# Side-chain requirements for a minibinder against a YdhG-like protein

The target is a YdhG-like domain-containing protein from Micrococcales: MENRNPDVDLWLENYDNPQRELVAKIRAFILDCDPAVKEAIKWQAPTFMYKGNIASFFPKAKKNVTLMFHQGASIQDEDGLLEGDGEVSRVARFVDGADFEAKKSALRTVILAWIHERS

The starting design is a 63-residue helical minibinder: SRAREIQEYLLARAPLLSEEERAELRAMVETGYRFTRGEYGSDEGLIRYMERAVASQEAERAQ

The site combines the target's loop aromatics W43 and F58 with its strand residues T66, M68 and V91. Around them lie a basic target loop, K60 to K63, and an acidic one, E83 to D85. The binder engages mainly through helix 2, supported by helix 3.

Every structure and outcome here is computed, and none rests on a measurement. Each step alters the incumbent, the best design so far. Residues are the binder's unless assigned to the target.

## 1. L17->S and T36->F

Loop residue L17 rests against target W43, and T36 in helix 2 against target T66. In this variant, the binder's predicted hold is weaker, so the starting design stays. S17 has no stable partner, while F36 adds target F58 and A61. Lost hydrophobic cover or added bulk could be responsible.

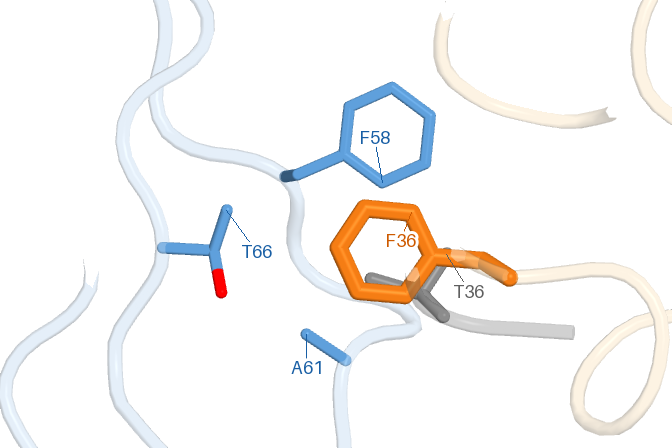
T36->F, with the old side chain gray, the new one orange, and target F58, A61 and T66 blue. Only one of the repeated predictions is pictured each time, with dashes for its possible hydrogen bonds; only those that persist from model to model count as bonds in the text.

## 2. E24->A and Y49->D

E24 in helix 2 hydrogen-bonds to target W43 and N53; Y49 in helix 3 lies against target K60. Predicted affinity decreases relative to the incumbent. A24 still touches the tryptophan but loses the hydrogen bonds, and D49 only grazes the lysine. Either loss may matter.

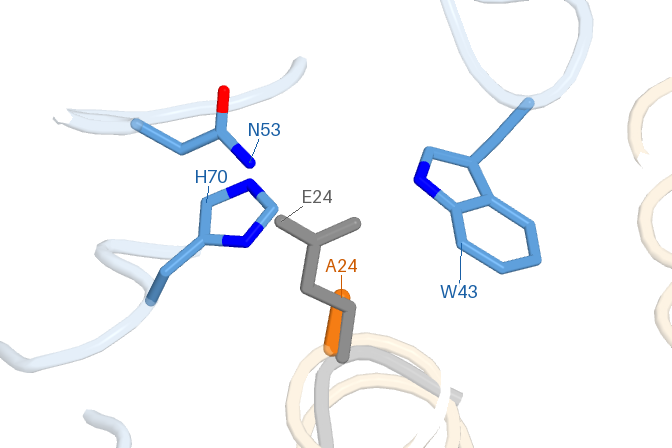
E24->A beside target W43, N53 and H70.

## 3. L25->I, E39->F and Y49->F

In helix 2, L25 touches target W43, while E39 meets target K60 and A61 and hydrogen-bonds to the target's K62 backbone. Y49 also contacts target K60. When these changes are applied, binding should weaken greatly. The binder cannot be placed reliably, so contacts offer no explanation.

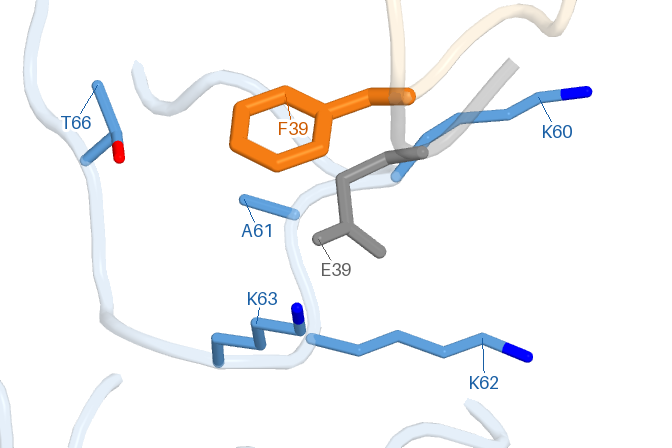
E39->F beside target K60, A61 and K62.

## 4. M28->W, T31->R and Q57->K

M28 and T31 in helix 2 share target F58 and M68. M28 also touches target W43, whose backbone hydrogen-bonds to Q57 in helix 3. With these changes engineered in, the target is expected to find the binder a far looser partner. No dependable arrangement emerges; a charged arginine on a hydrophobic patch is one possible cause.

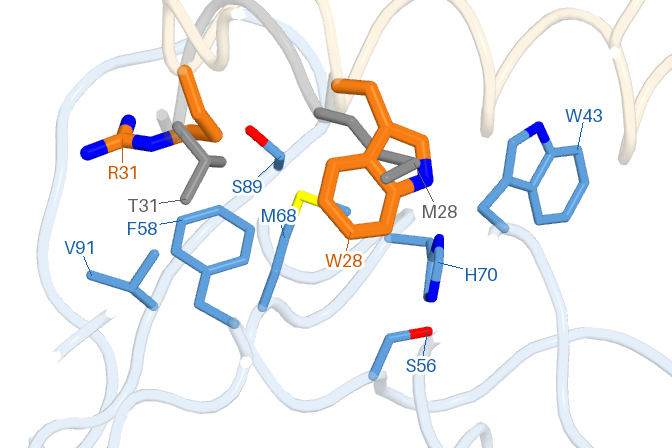
T31->R and M28->W among target W43, F58, M68 and V91.

## 5. M28->W and E39->D

M28 contacts target W43, F58 and M68, and E39 lies along the target's basic loop. With both changes in place, modelled binding is stronger, and this variant becomes the incumbent. W28 keeps methionine's partners and adds target A45 and S56, while D39 preserves glutamate's contacts. Y49 gains a hydrogen bond to the target's W43 backbone. The broad indole plausibly fills the site better, although neither change is isolated.

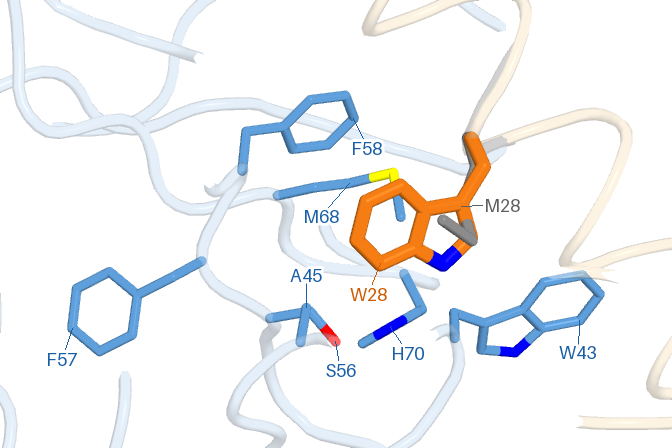
M28->W among target W43, A45, S56, F58 and M68.

## 6. E21->Y, E30->R and F35->M

Along helix 2, E21 touches target W43, E30 brushes target G86, and F35 rests on target V91. For this variant, predicted affinity falls sharply. Its position on the target is uncertain, leaving the cause unresolved.

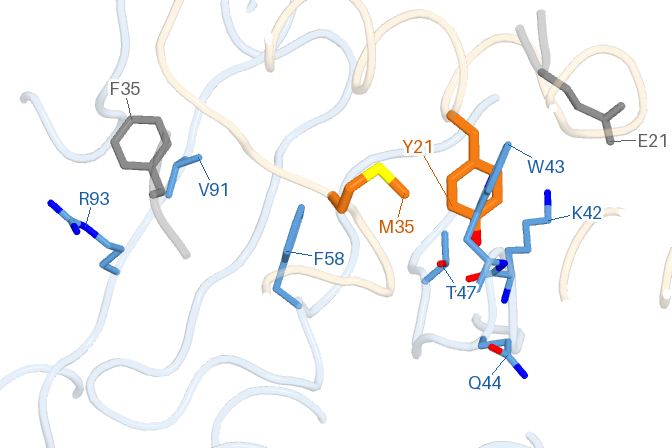
F35->M and E21->Y, laid onto the earlier design's pose, near target W43, V91 and R93.

## 7. G32->E

G32 in helix 2 scarcely reaches target F58. In the G32->E variant, the binder's computed hold is stronger, and the change is carried forward. E32 now lies against that ring, and W28 gains target H70. The glutamate's methylene groups probably supply packing, and replacing glycine may also steady the helix.

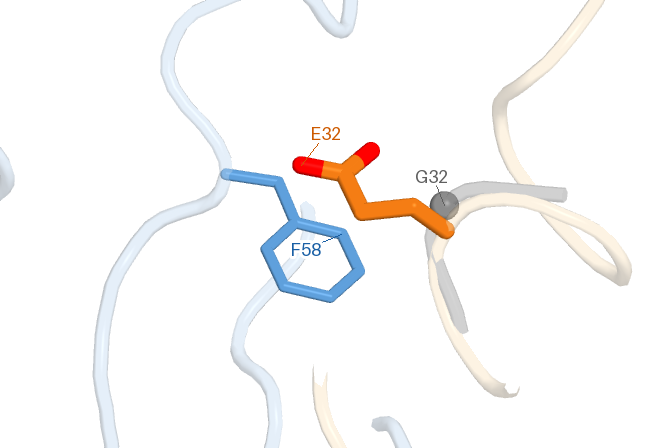
G32->E beside target F58.

## 8. A27->L

A27 in helix 2 makes only glancing contact with target M68, V88 and S89. Predicted affinity decreases, and the incumbent stands. L27 settles against target H70, V88 and S89, but W28 loses target H70 and E24 loses its hydrogen bonds. Leucine and the neighbouring tryptophan may compete for space.

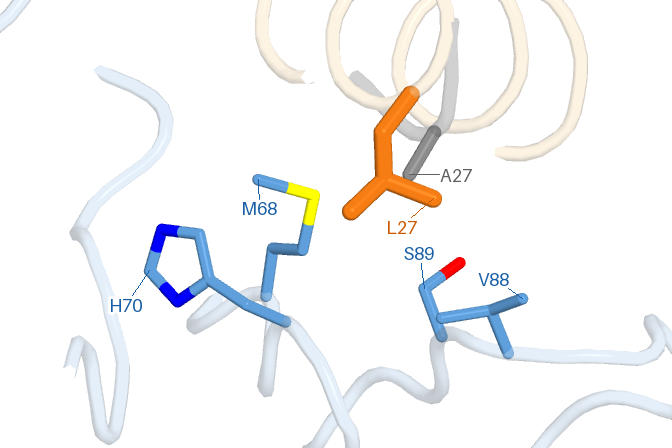
A27->L among target M68, H70, V88 and S89.

## 9. F35->L and D39->K

F35 spans target E83, G84, V91 and R93; D39 touches target K60 and A61. When both changes are applied, binding should weaken markedly. L35 reaches only target F58 and V91, and K39 finds no lasting partner. Losing the ring and bringing positive charge to a basic loop could both contribute.

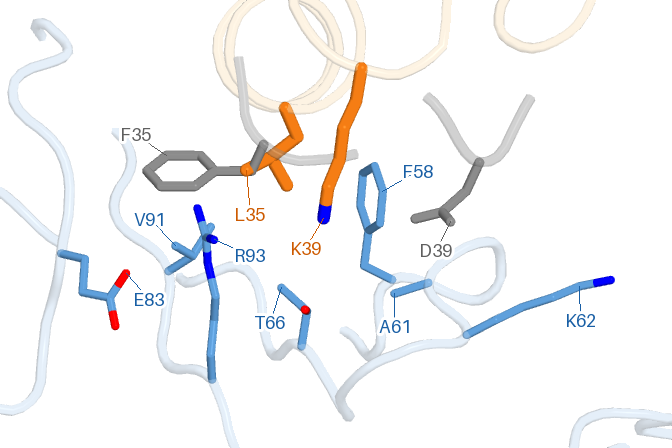
F35->L and D39->K near target F58, K62, V91 and R93.

## 10. Y49->W and R52->H

Y49 hydrogen-bonds to the target's W43 backbone and touches target Q44 and P59. R52, also in helix 3, skims target Q44. If these changes are built in, the target is predicted to find the binder a much looser partner. W49 lies against target P59 and K60 without the hydrogen bond, while H52 remains peripheral. The missing tyrosine hydroxyl is a plausible contributor.

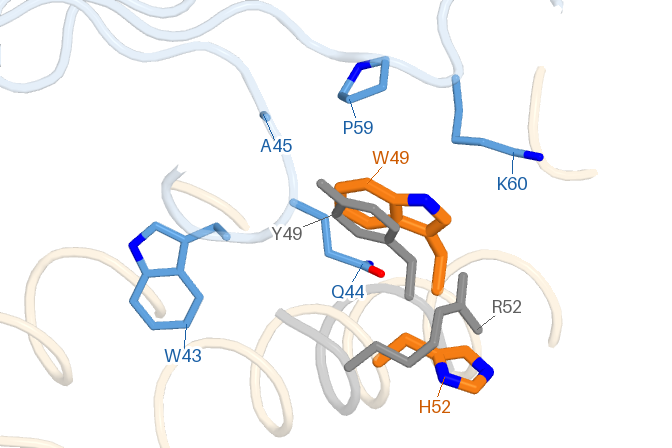
Y49->W and R52->H near target W43, Q44, P59 and K60.

## 11. T36->I

In the incumbent, T36 contacts target F58. With T36->I in place, modelled binding is far weaker. I36 adds target A61, but D39 shifts from target K60 to K62, W28 loses target H70, and Y49 loses its hydrogen bond. The larger side chain may shift the binder at the expense of distant contacts.

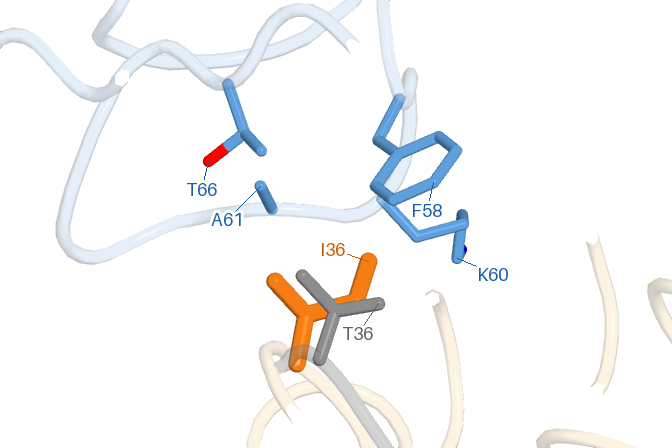
T36->I among target F58, K60, A61 and T66.

## 12. R34->E

R34 in helix 2 forms a salt bridge with target D85. For the R34->E variant, predicted affinity falls. E34 puts negative charge beside that aspartate, presumably turning attraction into repulsion.

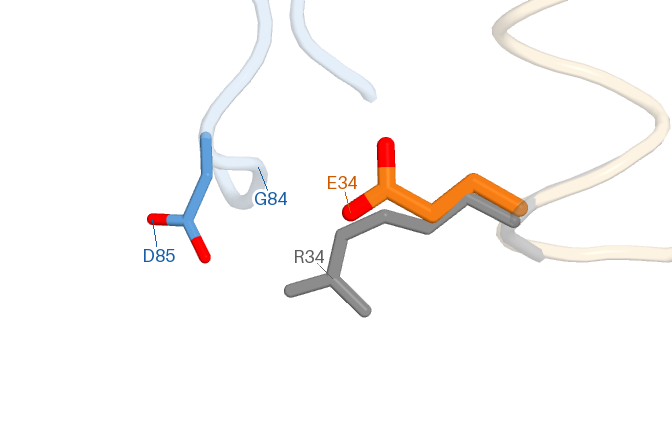
R34->E beside target G84 and D85.

## 13. F35->Q, T36->A and Q57->R

F35 covers target E83, G84, V91 and R93, and T36 touches target F58. Q57 contacts target K42 and W43, bonding to the latter's backbone. In this variant, the binder's predicted hold is much weaker. Q35 hydrogen-bonds to target R93 but leaves the acidic loop, A36 keeps its partner, and R57 loses the backbone bond. The new polar contacts apparently cannot offset these losses.

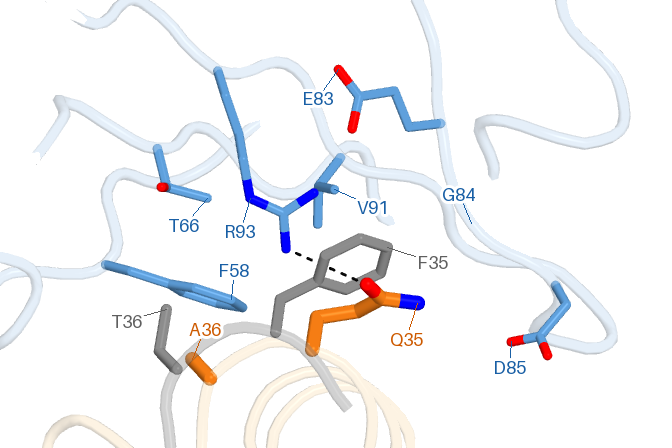
F35->Q and T36->A near target F58, E83, V91 and R93.

## 14. E24->I, W28->F and Q57->L

E24 hydrogen-bonds to target W43 and N53, Q57 bonds to the target's W43 backbone, and W28 spreads across the site's centre. Computed affinity decreases steeply. I24 and L57 still touch target W43, but their side chains cannot hydrogen-bond, and F28 retains only target W43, F58 and M68. Lost polar anchoring may explain part of the decline.

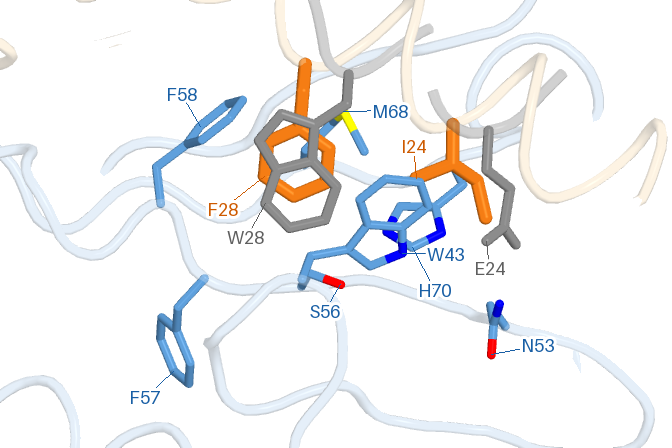
W28->F and E24->I among target W43, N53, F58 and H70.

## 15. T31->F

T31 sits against target F58 and M68 and hydrogen-bonds to target S89. When T31->F is applied, binding should weaken substantially. F31 adds target T66 and V91 but forfeits the hydrogen bond, while W28 loses target F58 and E24 its bond to target W43. The ring is probably too bulky here.

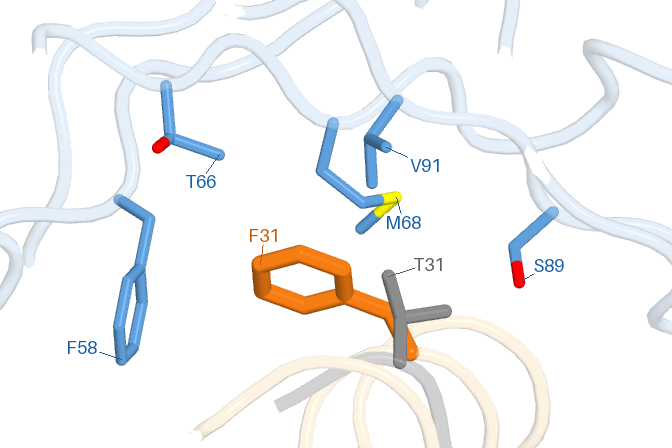
T31->F among target F58, T66, M68, S89 and V91.

## 16. R34->V, Y49->K and S56->A

R34 pairs with target D85, and Y49 engages target W43, Q44 and P59. The binder's S56, in helix 3, grazes target W43 and Q44. With these changes engineered in, the target should find the binder a far looser partner. No trustworthy placement results, although valine necessarily removes the salt bridge.

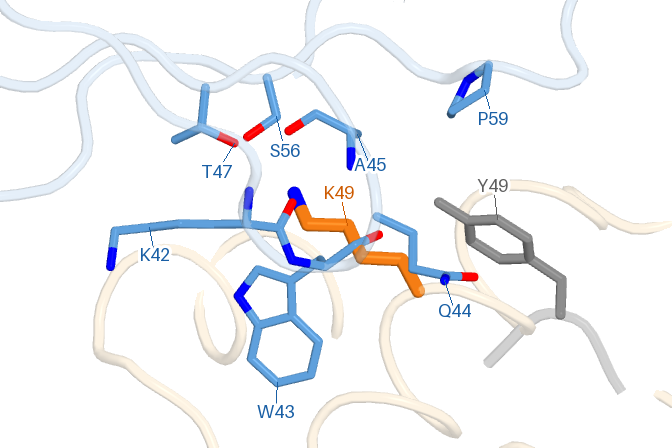
Y49->K, laid onto the earlier design's pose, near target W43, Q44 and P59.

## 17. R34->Y

R34 supplies the positive partner for target D85. With R34->Y in place, predicted binding is far weaker than the incumbent's. Y34 makes no persistent contact, and L17 and E21 leave target W43. The salt bridge again appears important, though why tyrosine costs more than charge reversal is unclear.

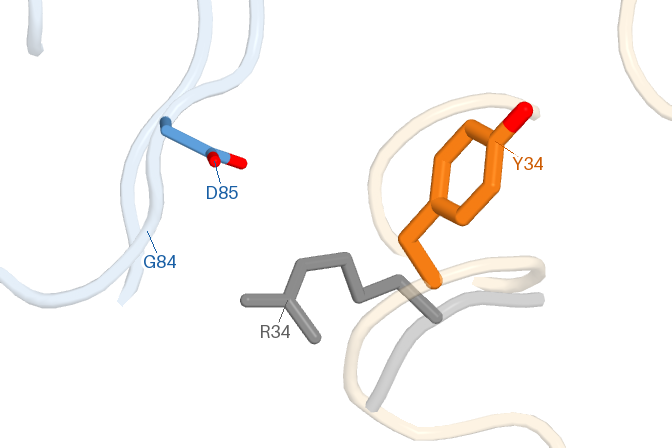
R34->Y beside target G84 and D85.

## 18. A27->L, W28->I and T36->I

A27 brushes target M68, V88 and S89; W28 contacts target W43, A45, S56, F58, M68 and H70; T36 touches target F58. For this variant, predicted affinity rises, and all three changes are kept. L27 meets target H70, V88 and S89, I28 touches only target W43, and I36 contacts target F58 and A61.

Since A27->L and T36->I each fare worse alone, their effects appear to depend on context. A smaller residue at position 28 may make room for them, and E24 now keeps the hydrogen bonds it loses in step 8. W28->I is never tested alone, so the gain belongs to the combination.

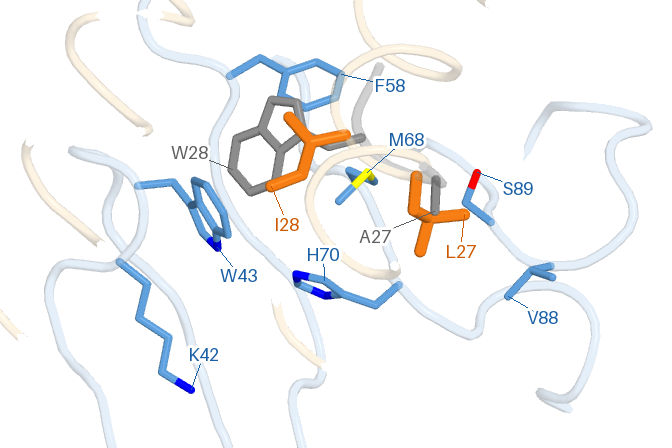
W28->I and A27->L among target W43, H70, V88 and S89.

## The resulting design and what the target favours

The best design overall comes from step 18: SRAREIQEYLLARAPLLSEEERAELRLIVETEYRFIRGDYGSDEGLIRYMERAVASQEAERAQ

It carries A27->L, M28->I, G32->E, T36->I and E39->D, and is predicted to bind far better than the start, with a confidently modelled interface.

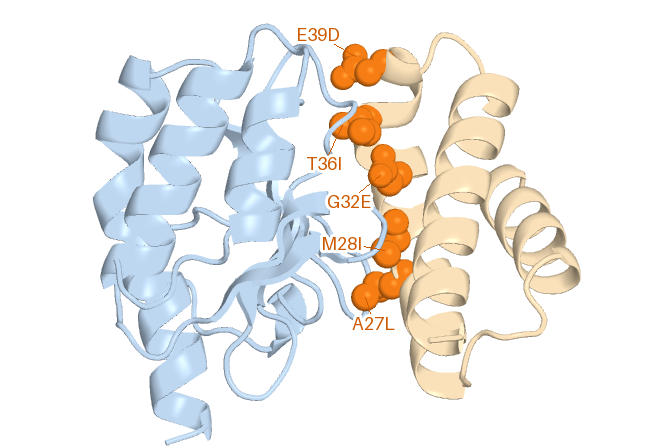
The final complex, with the target pale blue, the binder pale orange, and side chains that differ from the start as orange spheres.

The predictions favour hydrophobic cover for target W43 from L17, L25 and I28, together with hydrogen bonds from E24 and Q57. Around target F58, they favour a small hydroxyl residue at 31, glutamate over glycine at 32, and isoleucine at 36 when accompanied by L27 and I28. At the edges, they favour arginine at 34 opposite target D85. Phenylalanine at 35, an acidic residue at 39 and tyrosine at 49 also seem preferred, though that evidence comes from combined changes.

They disfavour an aromatic at 31, loss of positive charge at 34, and extra bulk at 27 or 36 while tryptophan occupies 28. Side-chain sizes along helix 2 are best chosen together, because a local gain in packing can cost hydrogen bonds elsewhere.